# Reading the interface between a minibinder and glycine cleavage H protein

The starting design is a 74-residue minibinder that rests its first and third helices against strands and loops of the glycine cleavage system H protein from Rhodobacterales. Its nonpolar side chains cover a hydrophobic patch, while its arginines pair with surrounding acids. All structures and shifts in binding described here are computed, and none has been checked by experiment.

Target: MKFTEEHLWLRVEDGEDEITVGLSAYGAEQLGEAKFVELPDEGDVVSVDDPVVVIEADDDAVDILAPLDGEITEVNERLVEAPEVISEDPQGDGWLFKMSIDDLDALEELMDEAAYQKYIR

Starting binder: PTRLELVREVFRIYREARASSPGEFGRLAQRLKAVFEELEARGHHRSARSLRNFLLEGAEFTPDQKAVMRRVLQ

Predicted starting complex, target first:
């Protein structure tokens, strides 16, 4: 599992080029309780730092930016009706979207969990 | 404006409306209506529907505020 400085986790699910993306437990805690989520469209082609998700939480709306270049392949439709799952199970059922990625080396350069735990300390 | 920029604008106005006086609330509801019209004009119908449902069902408004919002956003 890989992590970004923006508090995203990235997990390879099937094959080598599709990942699942969500908020780390730390990132979800900093966000507060999610009240609404605007998800991307499947098939959207994205570049690093493109806004792809908006989450309305207790006191602010937060953009989730694309962590890597690629294409959105799946969104977690459950979150439309149950956005609180983002806060309740951010690293499990609260996943945000899946994407195919163009560059596996860029994925491997991200922080592992140990590096991430040191970063948030 | 992009779809996500319009979504953020809805939430910016929503937060202002939560903190508003009764006189201000009606004006803020009309501003929300304008953003919803822009979402629809640009073809963002699903976003408009989801946001409308949030404002009418999930938002923390008083009953009087919800009545105003229903009338304005219908």
């Amino acid at each position: 599992m890989k992590f970004t400085e923006e508090h995203l986790w990235l997990r390879v699910e099937d094959g080598e080029d599709e990942i699942t993306v969500g908020l780390s437990a730390y990132g979800a805690e900093q966000l507060g309780e999610a009240k609404f989520v605007e998800l991307p469209d499947e098939g959207d082609v994205v570049s690093v730092d493109d806004p792809v998700v908006v989450i309305e939480a207790d006191d602010d709306a937060v953009d989730i930016l694309a962590p890597l270049d690629g294409e959105i392949t799946e969104v977690n439709e459950r979150l439309v009706e149950a956005p609180e799952v983002i806060s309740e199970d951010p690293q499990g059922d609260g996943w945000l979207f899946k994407m195919s990625i163009d560059d596996l080396d860029a994925l491997e350069e991200l922080m592992d969990e140990a590096a991430y735990q040191k970063y948030i300390r | 404006p992009t779809r996500l920029e319009l979504v953020r604008e809805v939430f910016r106005i929503y937060r202002e409306a939560r903190a508003s006086s009764p006189g201000e609330f009606g004006r803020l509801a009309q501003r929300l209506k304008a953003v919803f019209e822009e979402l629809e004009a640009r073809g963002h119908h699903r976003s408009a529907r989801s946001l409308r449902n949030f404002l009418l069902e999930g938002a923390e408004f008083t009953p009087d505020q919800k009545a105003v919002m229903r009338r304005v956003l219908q």

Replacements are always in the binder. Each candidate is compared with its parent, the best design so far.

## Contacts on helices 1 and 3

Binder Arg8 lies against target Val54 and pairs with Asp63, while binder Leu51 touches target Phe36. What do Arg8Val and Leu51Trp do together?

The candidate is predicted to bind far more weakly, with no reliable placement on the target. A lost salt bridge, crowding by tryptophan, or both could be responsible.

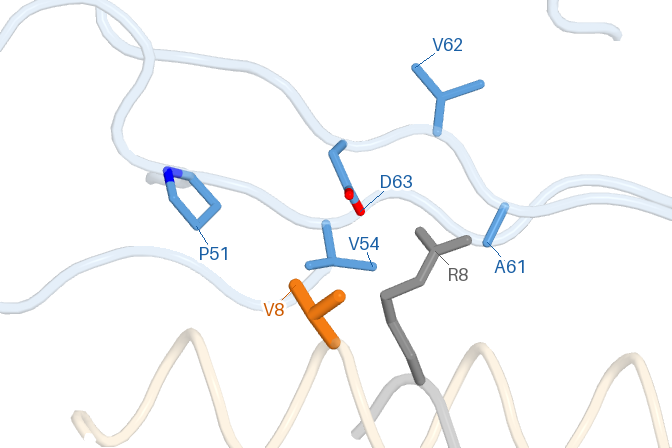
Arg8Val near target Val54 and Asp63, with the old side chain gray, the new one orange and target residues blue. In every panel, a dashed line is a polar contact in that particular model; the text goes by what most predictions agree on, which may be fewer bonds.

What about Leu51Phe alone, at that same contact with target Phe36?

It is computed to be unfavorable. The new ring only grazes target Phe36, suggesting that leucine fits here better than a bulky aromatic.

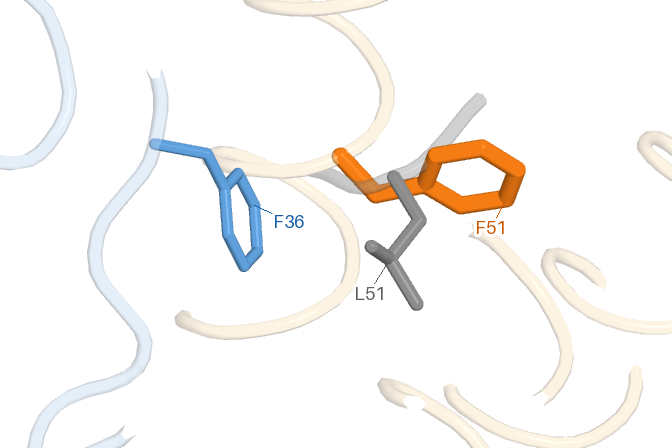
Leu51Phe beside target Phe36.

Binder Arg3, Leu4 and Val7 all meet target Glu38, and the latter two also cover target Val54. How do Arg3His, Leu4Ile and Val7Asn fare?

Predicted binding is much weaker, and no dependable complex emerges. Charge, shape and polarity change at once, so the cause cannot be isolated.

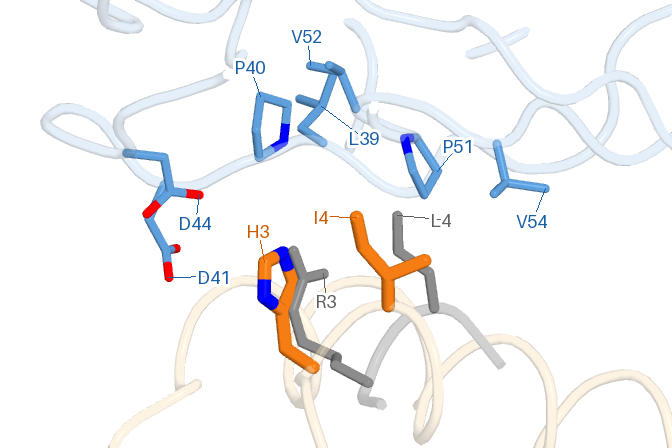
Leu4Ile and Arg3His near target Asp41, Pro51 and Val54.

Binder Ser50 rests on target Phe36. What follows from Ser50Asn?

This candidate is predicted to bind more tightly and becomes the parent. Asparagine touches the same ring, so the contacts leave the gain unexplained.

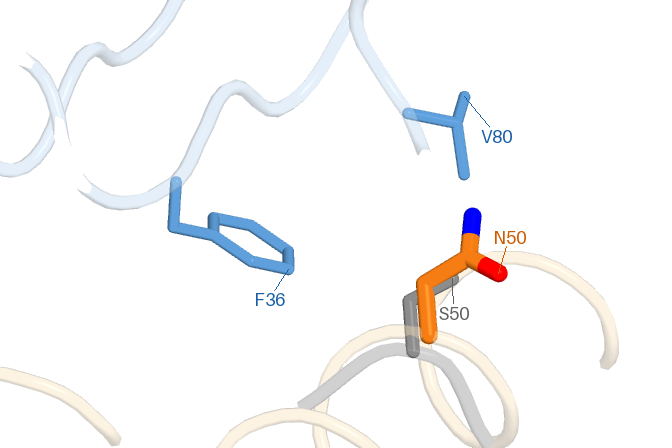
Ser50Asn with target Phe36 and Val80.

## Binder position 46 and other contact sites

Val7Leu, Arg8His and Arg46Asn alter contacts with target Glu38 and Val54 and salt bridges to target Asp63 and Asp41. What is the net effect?

Predicted binding is about the same, and the parent stays. Binder Leu7 keeps only target Glu38, and binder Asn46 has no lasting partner. A hydrogen bond from binder His8 to target Asp63 and a new bridge from binder Glu60 to target Lys35 may compensate.

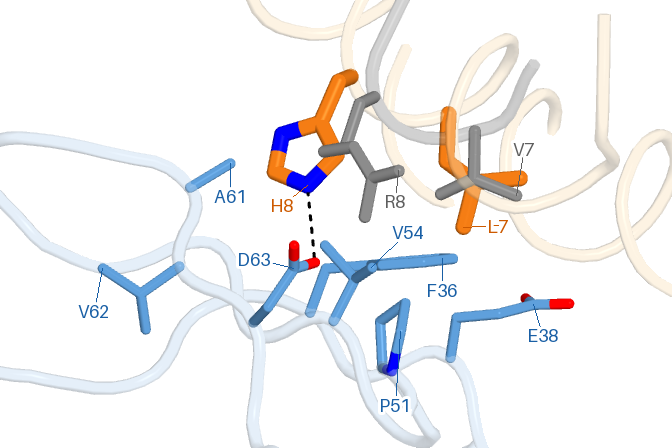
Arg8His and Val7Leu near target Glu38, Val54 and Asp63.

What does Arg46Trp do alone, replacing the arginine paired with target Asp41?

It is computed to be neutral and is not kept. Tryptophan makes no stable contact, which suggests that this salt bridge contributes little.

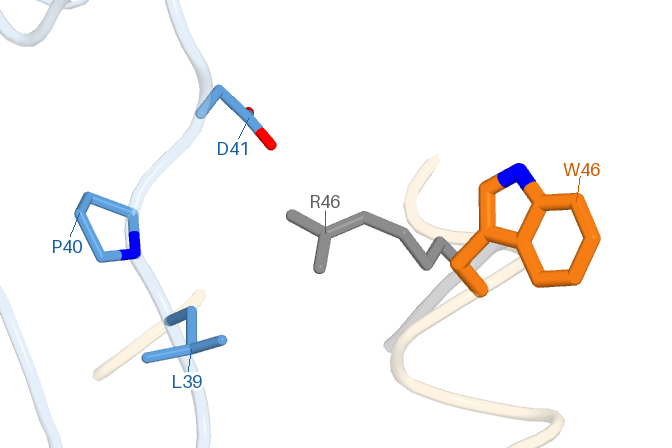
Arg46Trp near target Leu39, Pro40 and Asp41.

How do Arg46Phe and Asn50Val fare, at the contacts with target Asp41 and Phe36 respectively?

The pair is computed to be strongly unfavorable. The phenylalanine brushes target Val80, and the valine touches target Phe36 and Val80. Since binder position 46 tolerates other residues, valine is the likelier cause, perhaps because it suits helices poorly.

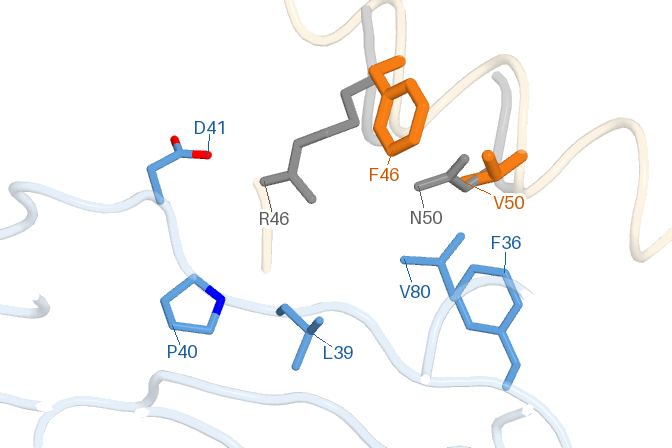
Asn50Val and Arg46Phe near target Phe36, Asp41 and Val80.

## Around target Glu38 and Glu56

Binder Leu4 touches target Glu38, Pro51, Val52 and Val54, and binder Phe11 touches target Phe36 and Glu56. What comes of Leu4Met with Phe11Leu?

The combination is computed to be favorable, and both replacements carry forward. Methionine touches only target Glu38, while leucine keeps both of the old ring's partners. Binder Arg3 gains a bridge to target Asp41 and binder Tyr14 reaches target Glu56, although binder Val7 leaves target Val54 and binder Asn50 leaves target Phe36. The smaller leucine may let the helix settle differently, but neither replacement is tested alone.

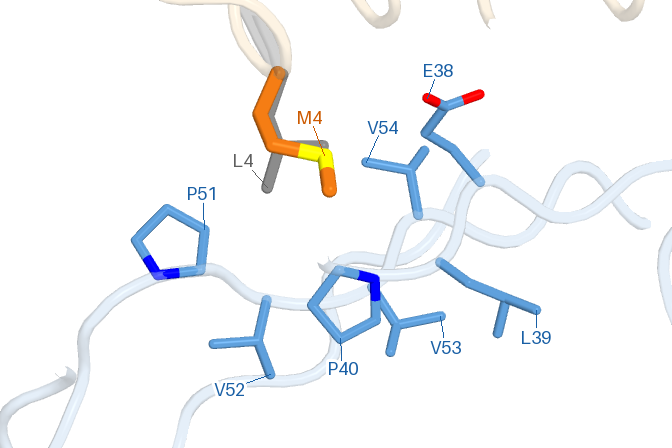
Leu4Met near target Glu38, Pro51 and Val54.

Binder Val7 now rests only on target Glu38. What does Val7Ile do?

The candidate is predicted to bind more weakly. Isoleucine reaches target Val54, but binder Arg3 loses target Leu39 and Asp41, and binder Met4 loses target Glu38. The extra bulk may displace its neighbors.

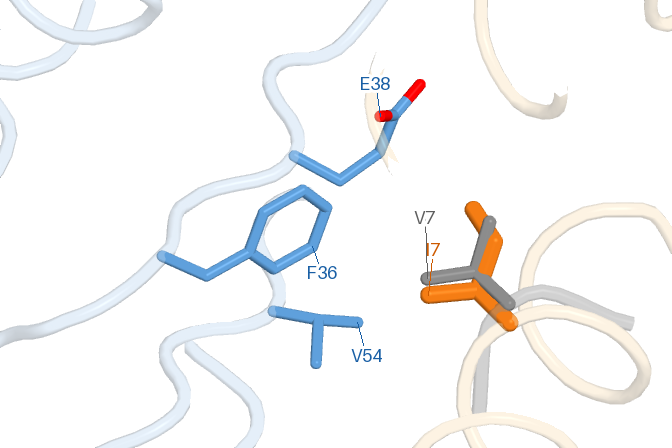
Val7Ile with target Phe36, Glu38 and Val54.

Binder Arg46 now skims target Glu77, and binder Ser47 hydrogen-bonds to target Glu38. What happens with Arg46Ser and Ser47Ala?

Computed binding is essentially unchanged, so the parent remains. The new serine has no steady partner and alanine cannot make the side-chain hydrogen bond, so both old contacts appear dispensable.

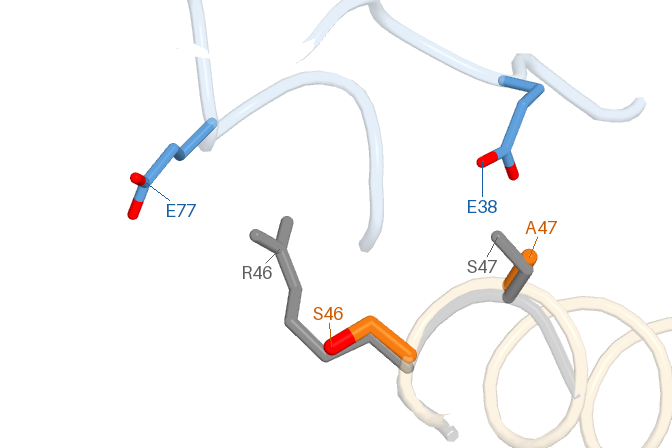
Arg46Ser and Ser47Ala near target Glu38 and Glu77.

Binder Arg3 bridges to target Glu38 and Asp41 and hydrogen-bonds to the backbone of target Leu39. How does Arg3Phe compare?

It is predicted to bind more weakly. The ring lies against target Glu38 but offers neither charge nor a hydrogen-bond donor, probably a poor trade at this acidic site.

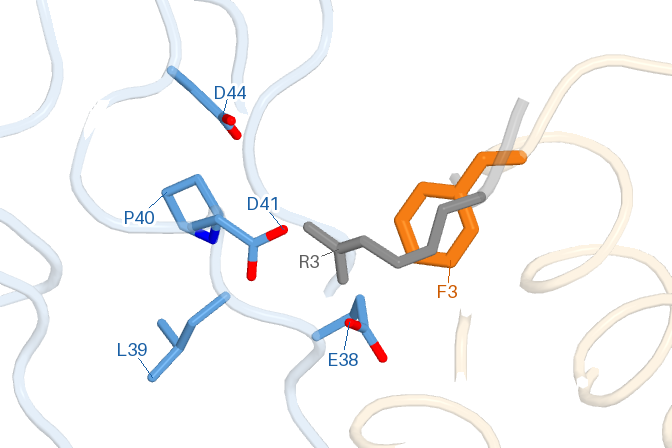
Arg3Phe near target Glu38, Leu39 and Asp41.

Binder Leu11 touches target Phe36 and Glu56, binder Phe54 touches target Lys35 and Phe36, and binder Arg18 has no steady partner. What do Leu11Phe, Arg18Met and Phe54Val do?

They are computed to be highly unfavorable. Binder positions 11 and 18 show no change in partners, but the valine misses target Lys35 and binder Tyr14 loses target Glu56. Reduced packing from both helices may contribute.

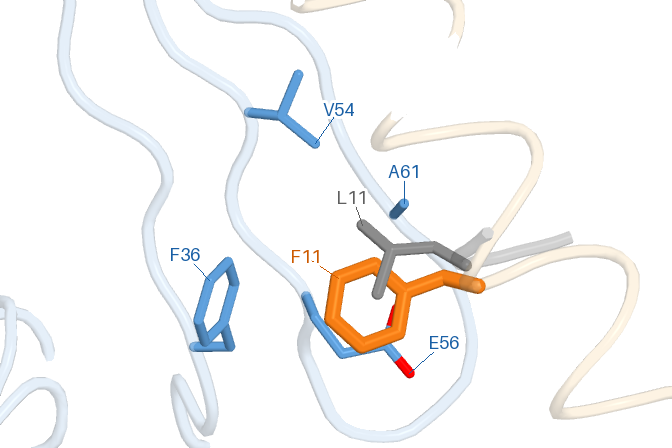
Leu11Phe near target Phe36 and Glu56.

What if Arg3Met replaces the partner of target Glu38 and Asp41, while Leu11Ile reshapes the contact with target Phe36 and Glu56?

Weaker binding is predicted. Isoleucine keeps both partners, whereas methionine only grazes the acids. The lost charge is a plausible cause, as with Arg3Phe, though isoleucine may share the blame.

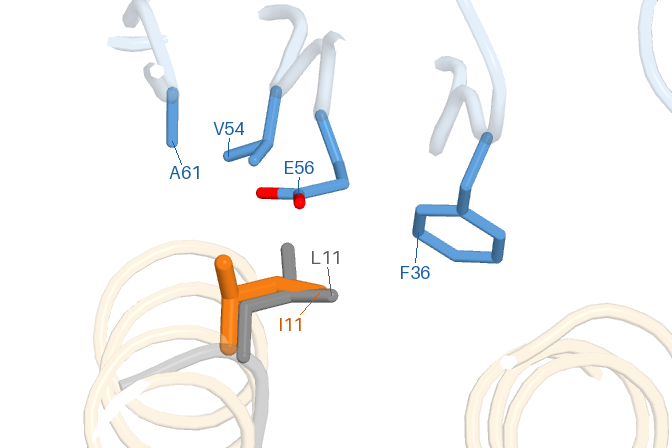
Leu11Ile near target Phe36 and Glu56.

Binder Met4 touches target Glu38, binder Arg46 skims target Glu77, and the binder's own Phe36, on helix 2, has no steady target contact. How do Met4Leu, Phe36Leu and Arg46Lys fare?

The candidate is predicted to bind more tightly and becomes the parent. Binder Leu4 again covers target Pro51, Val52 and Val54, the lysine pairs with target Asp41, and binder Leu36 still lacks a partner. Better hydrophobic packing is a reasonable explanation, but any of the three could contribute.

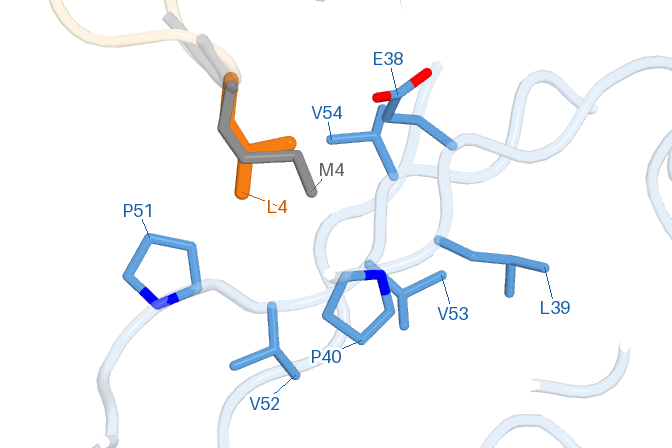
Met4Leu near target Pro51, Val52 and Val54.

## Across the target's strands

Binder Val7 contacts target Glu38, and binder Leu11 contacts target Phe36 and Glu56. What results from Val7Ala with Leu11Asp?

Binding is predicted to be far weaker, with no trustworthy bound arrangement. Alanine offers less packing surface, and aspartate would put negative charge beside target Glu56.

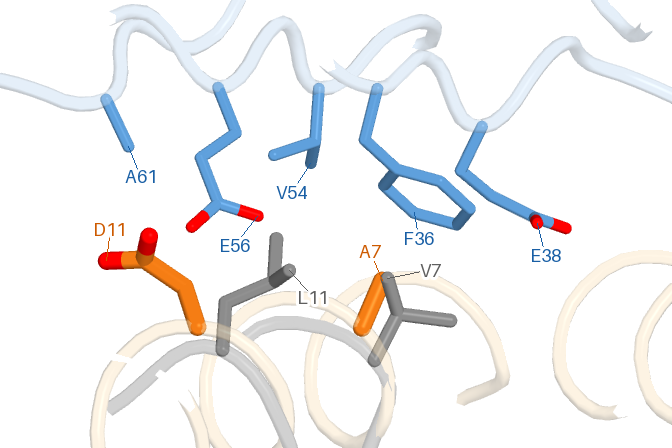
Leu11Asp and Val7Ala near target Phe36, Glu38 and Glu56.

Binder Leu11, Tyr14 and Leu51 together cover target Phe36 and Glu56. What about Leu11Gln, Tyr14Leu and Leu51Phe?

The set is computed to be very unfavorable, and its placement is uncertain. Leu51Phe is unfavorable alone in an earlier parent, and a polar glutamine beside the target's ring may add to the cost.

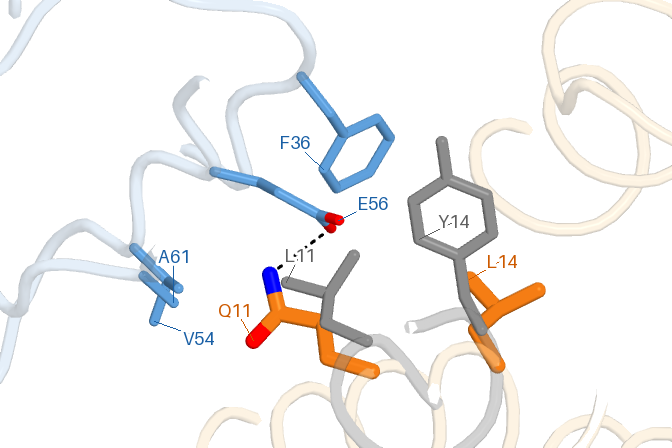
Leu11Gln and Tyr14Leu near target Phe36 and Glu56.

Binder Tyr14 rests on target Glu56, and binder Ser47 hydrogen-bonds to target Glu38. What do Tyr14Trp and Ser47Ala change?

Predicted binding stays about level, and neither is kept. Tryptophan preserves the contact, suggesting that either ring serves, while alanine again only brushes target Glu38.

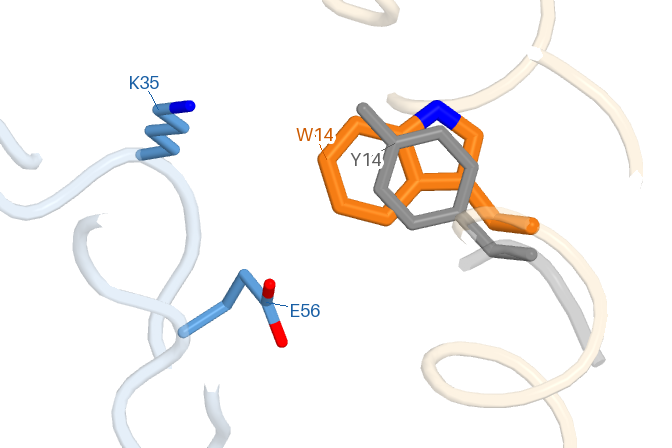
Tyr14Trp with target Lys35 and Glu56.

How does Val7Tyr fare at the contact with target Glu38?

It is predicted to bind much more weakly, without a reliable docked position. The ring is probably too large for this space.

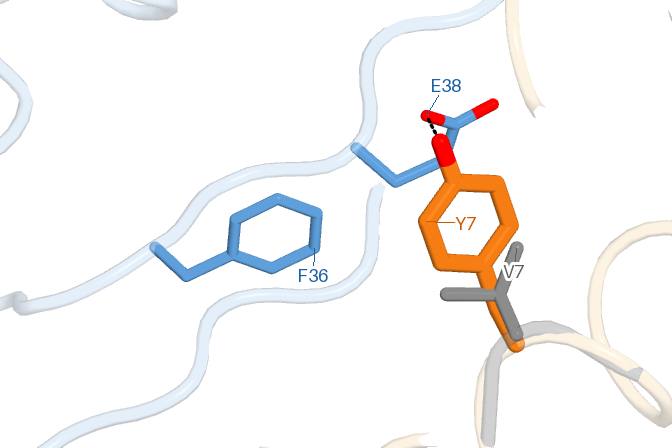
Val7Tyr near target Phe36 and Glu38.

Leu4Ala alters the contact with target Pro51, Val52 and Val54, Leu11Asn that with target Phe36 and Glu56, and Ser47His the hydrogen bond to target Glu38. What is their joint effect?

They are computed to be strongly unfavorable, and no convincing complex forms. Removing two leucines likely strips away important hydrophobic packing, though histidine may also interfere.

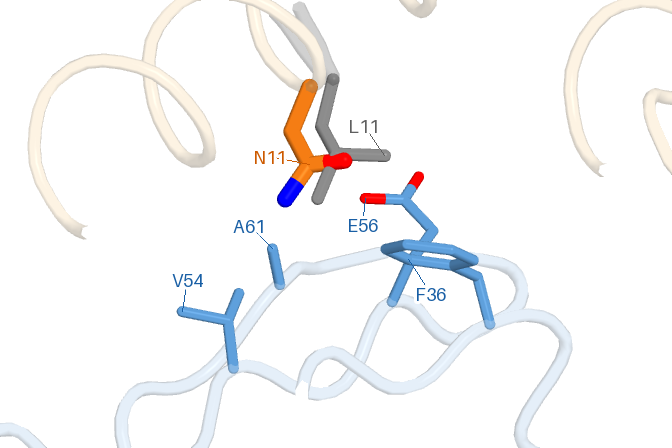
Leu11Asn near target Phe36 and Glu56.

## The whole interface

The best design is the candidate made by Met4Leu, Phe36Leu and Arg46Lys. It differs from the start by Phe11Leu, Phe36Leu, Arg46Lys and Ser50Asn, has a confidently modelled interface, and is predicted to bind far more tightly.

Best binder: PTRLELVREVLRIYREARASSPGEFGRLAQRLKAVLEELEARGHHKSARNLRNFLLEGAEFTPDQKAVMRRVLQ

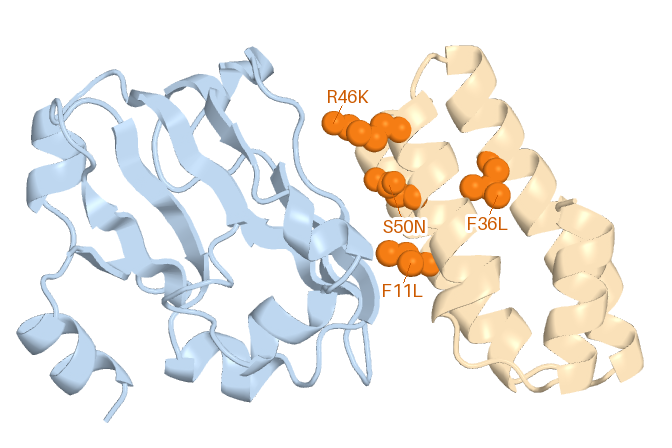
The final complex, with the target pale blue, the binder pale orange and side chains that differ from the start as orange spheres.

The predictions favor a closely fitted hydrophobic center. Binder Leu4 covers target Pro51, Val52 and Val54, a compact binder Val7 sits against target Glu38, and binder Leu11, Leu51 and Phe54 surround target Phe36.

Around that center they favor positive charge, with binder Arg3, Arg8 and Arg15 facing target Glu38, Asp63 and Glu56 respectively. The evidence is clearest for Arg3. Elsewhere on the binder, asparagine is favored at position 50, either tyrosine or tryptophan serves at 14, and the polar contacts at 46 and 47 appear optional.

The predictions argue against aromatics at binder positions 7 and 51 and against losing the charge at 3. Judging only from combined replacements, they also disfavor polar residues at 11 and valine at 50 or 54.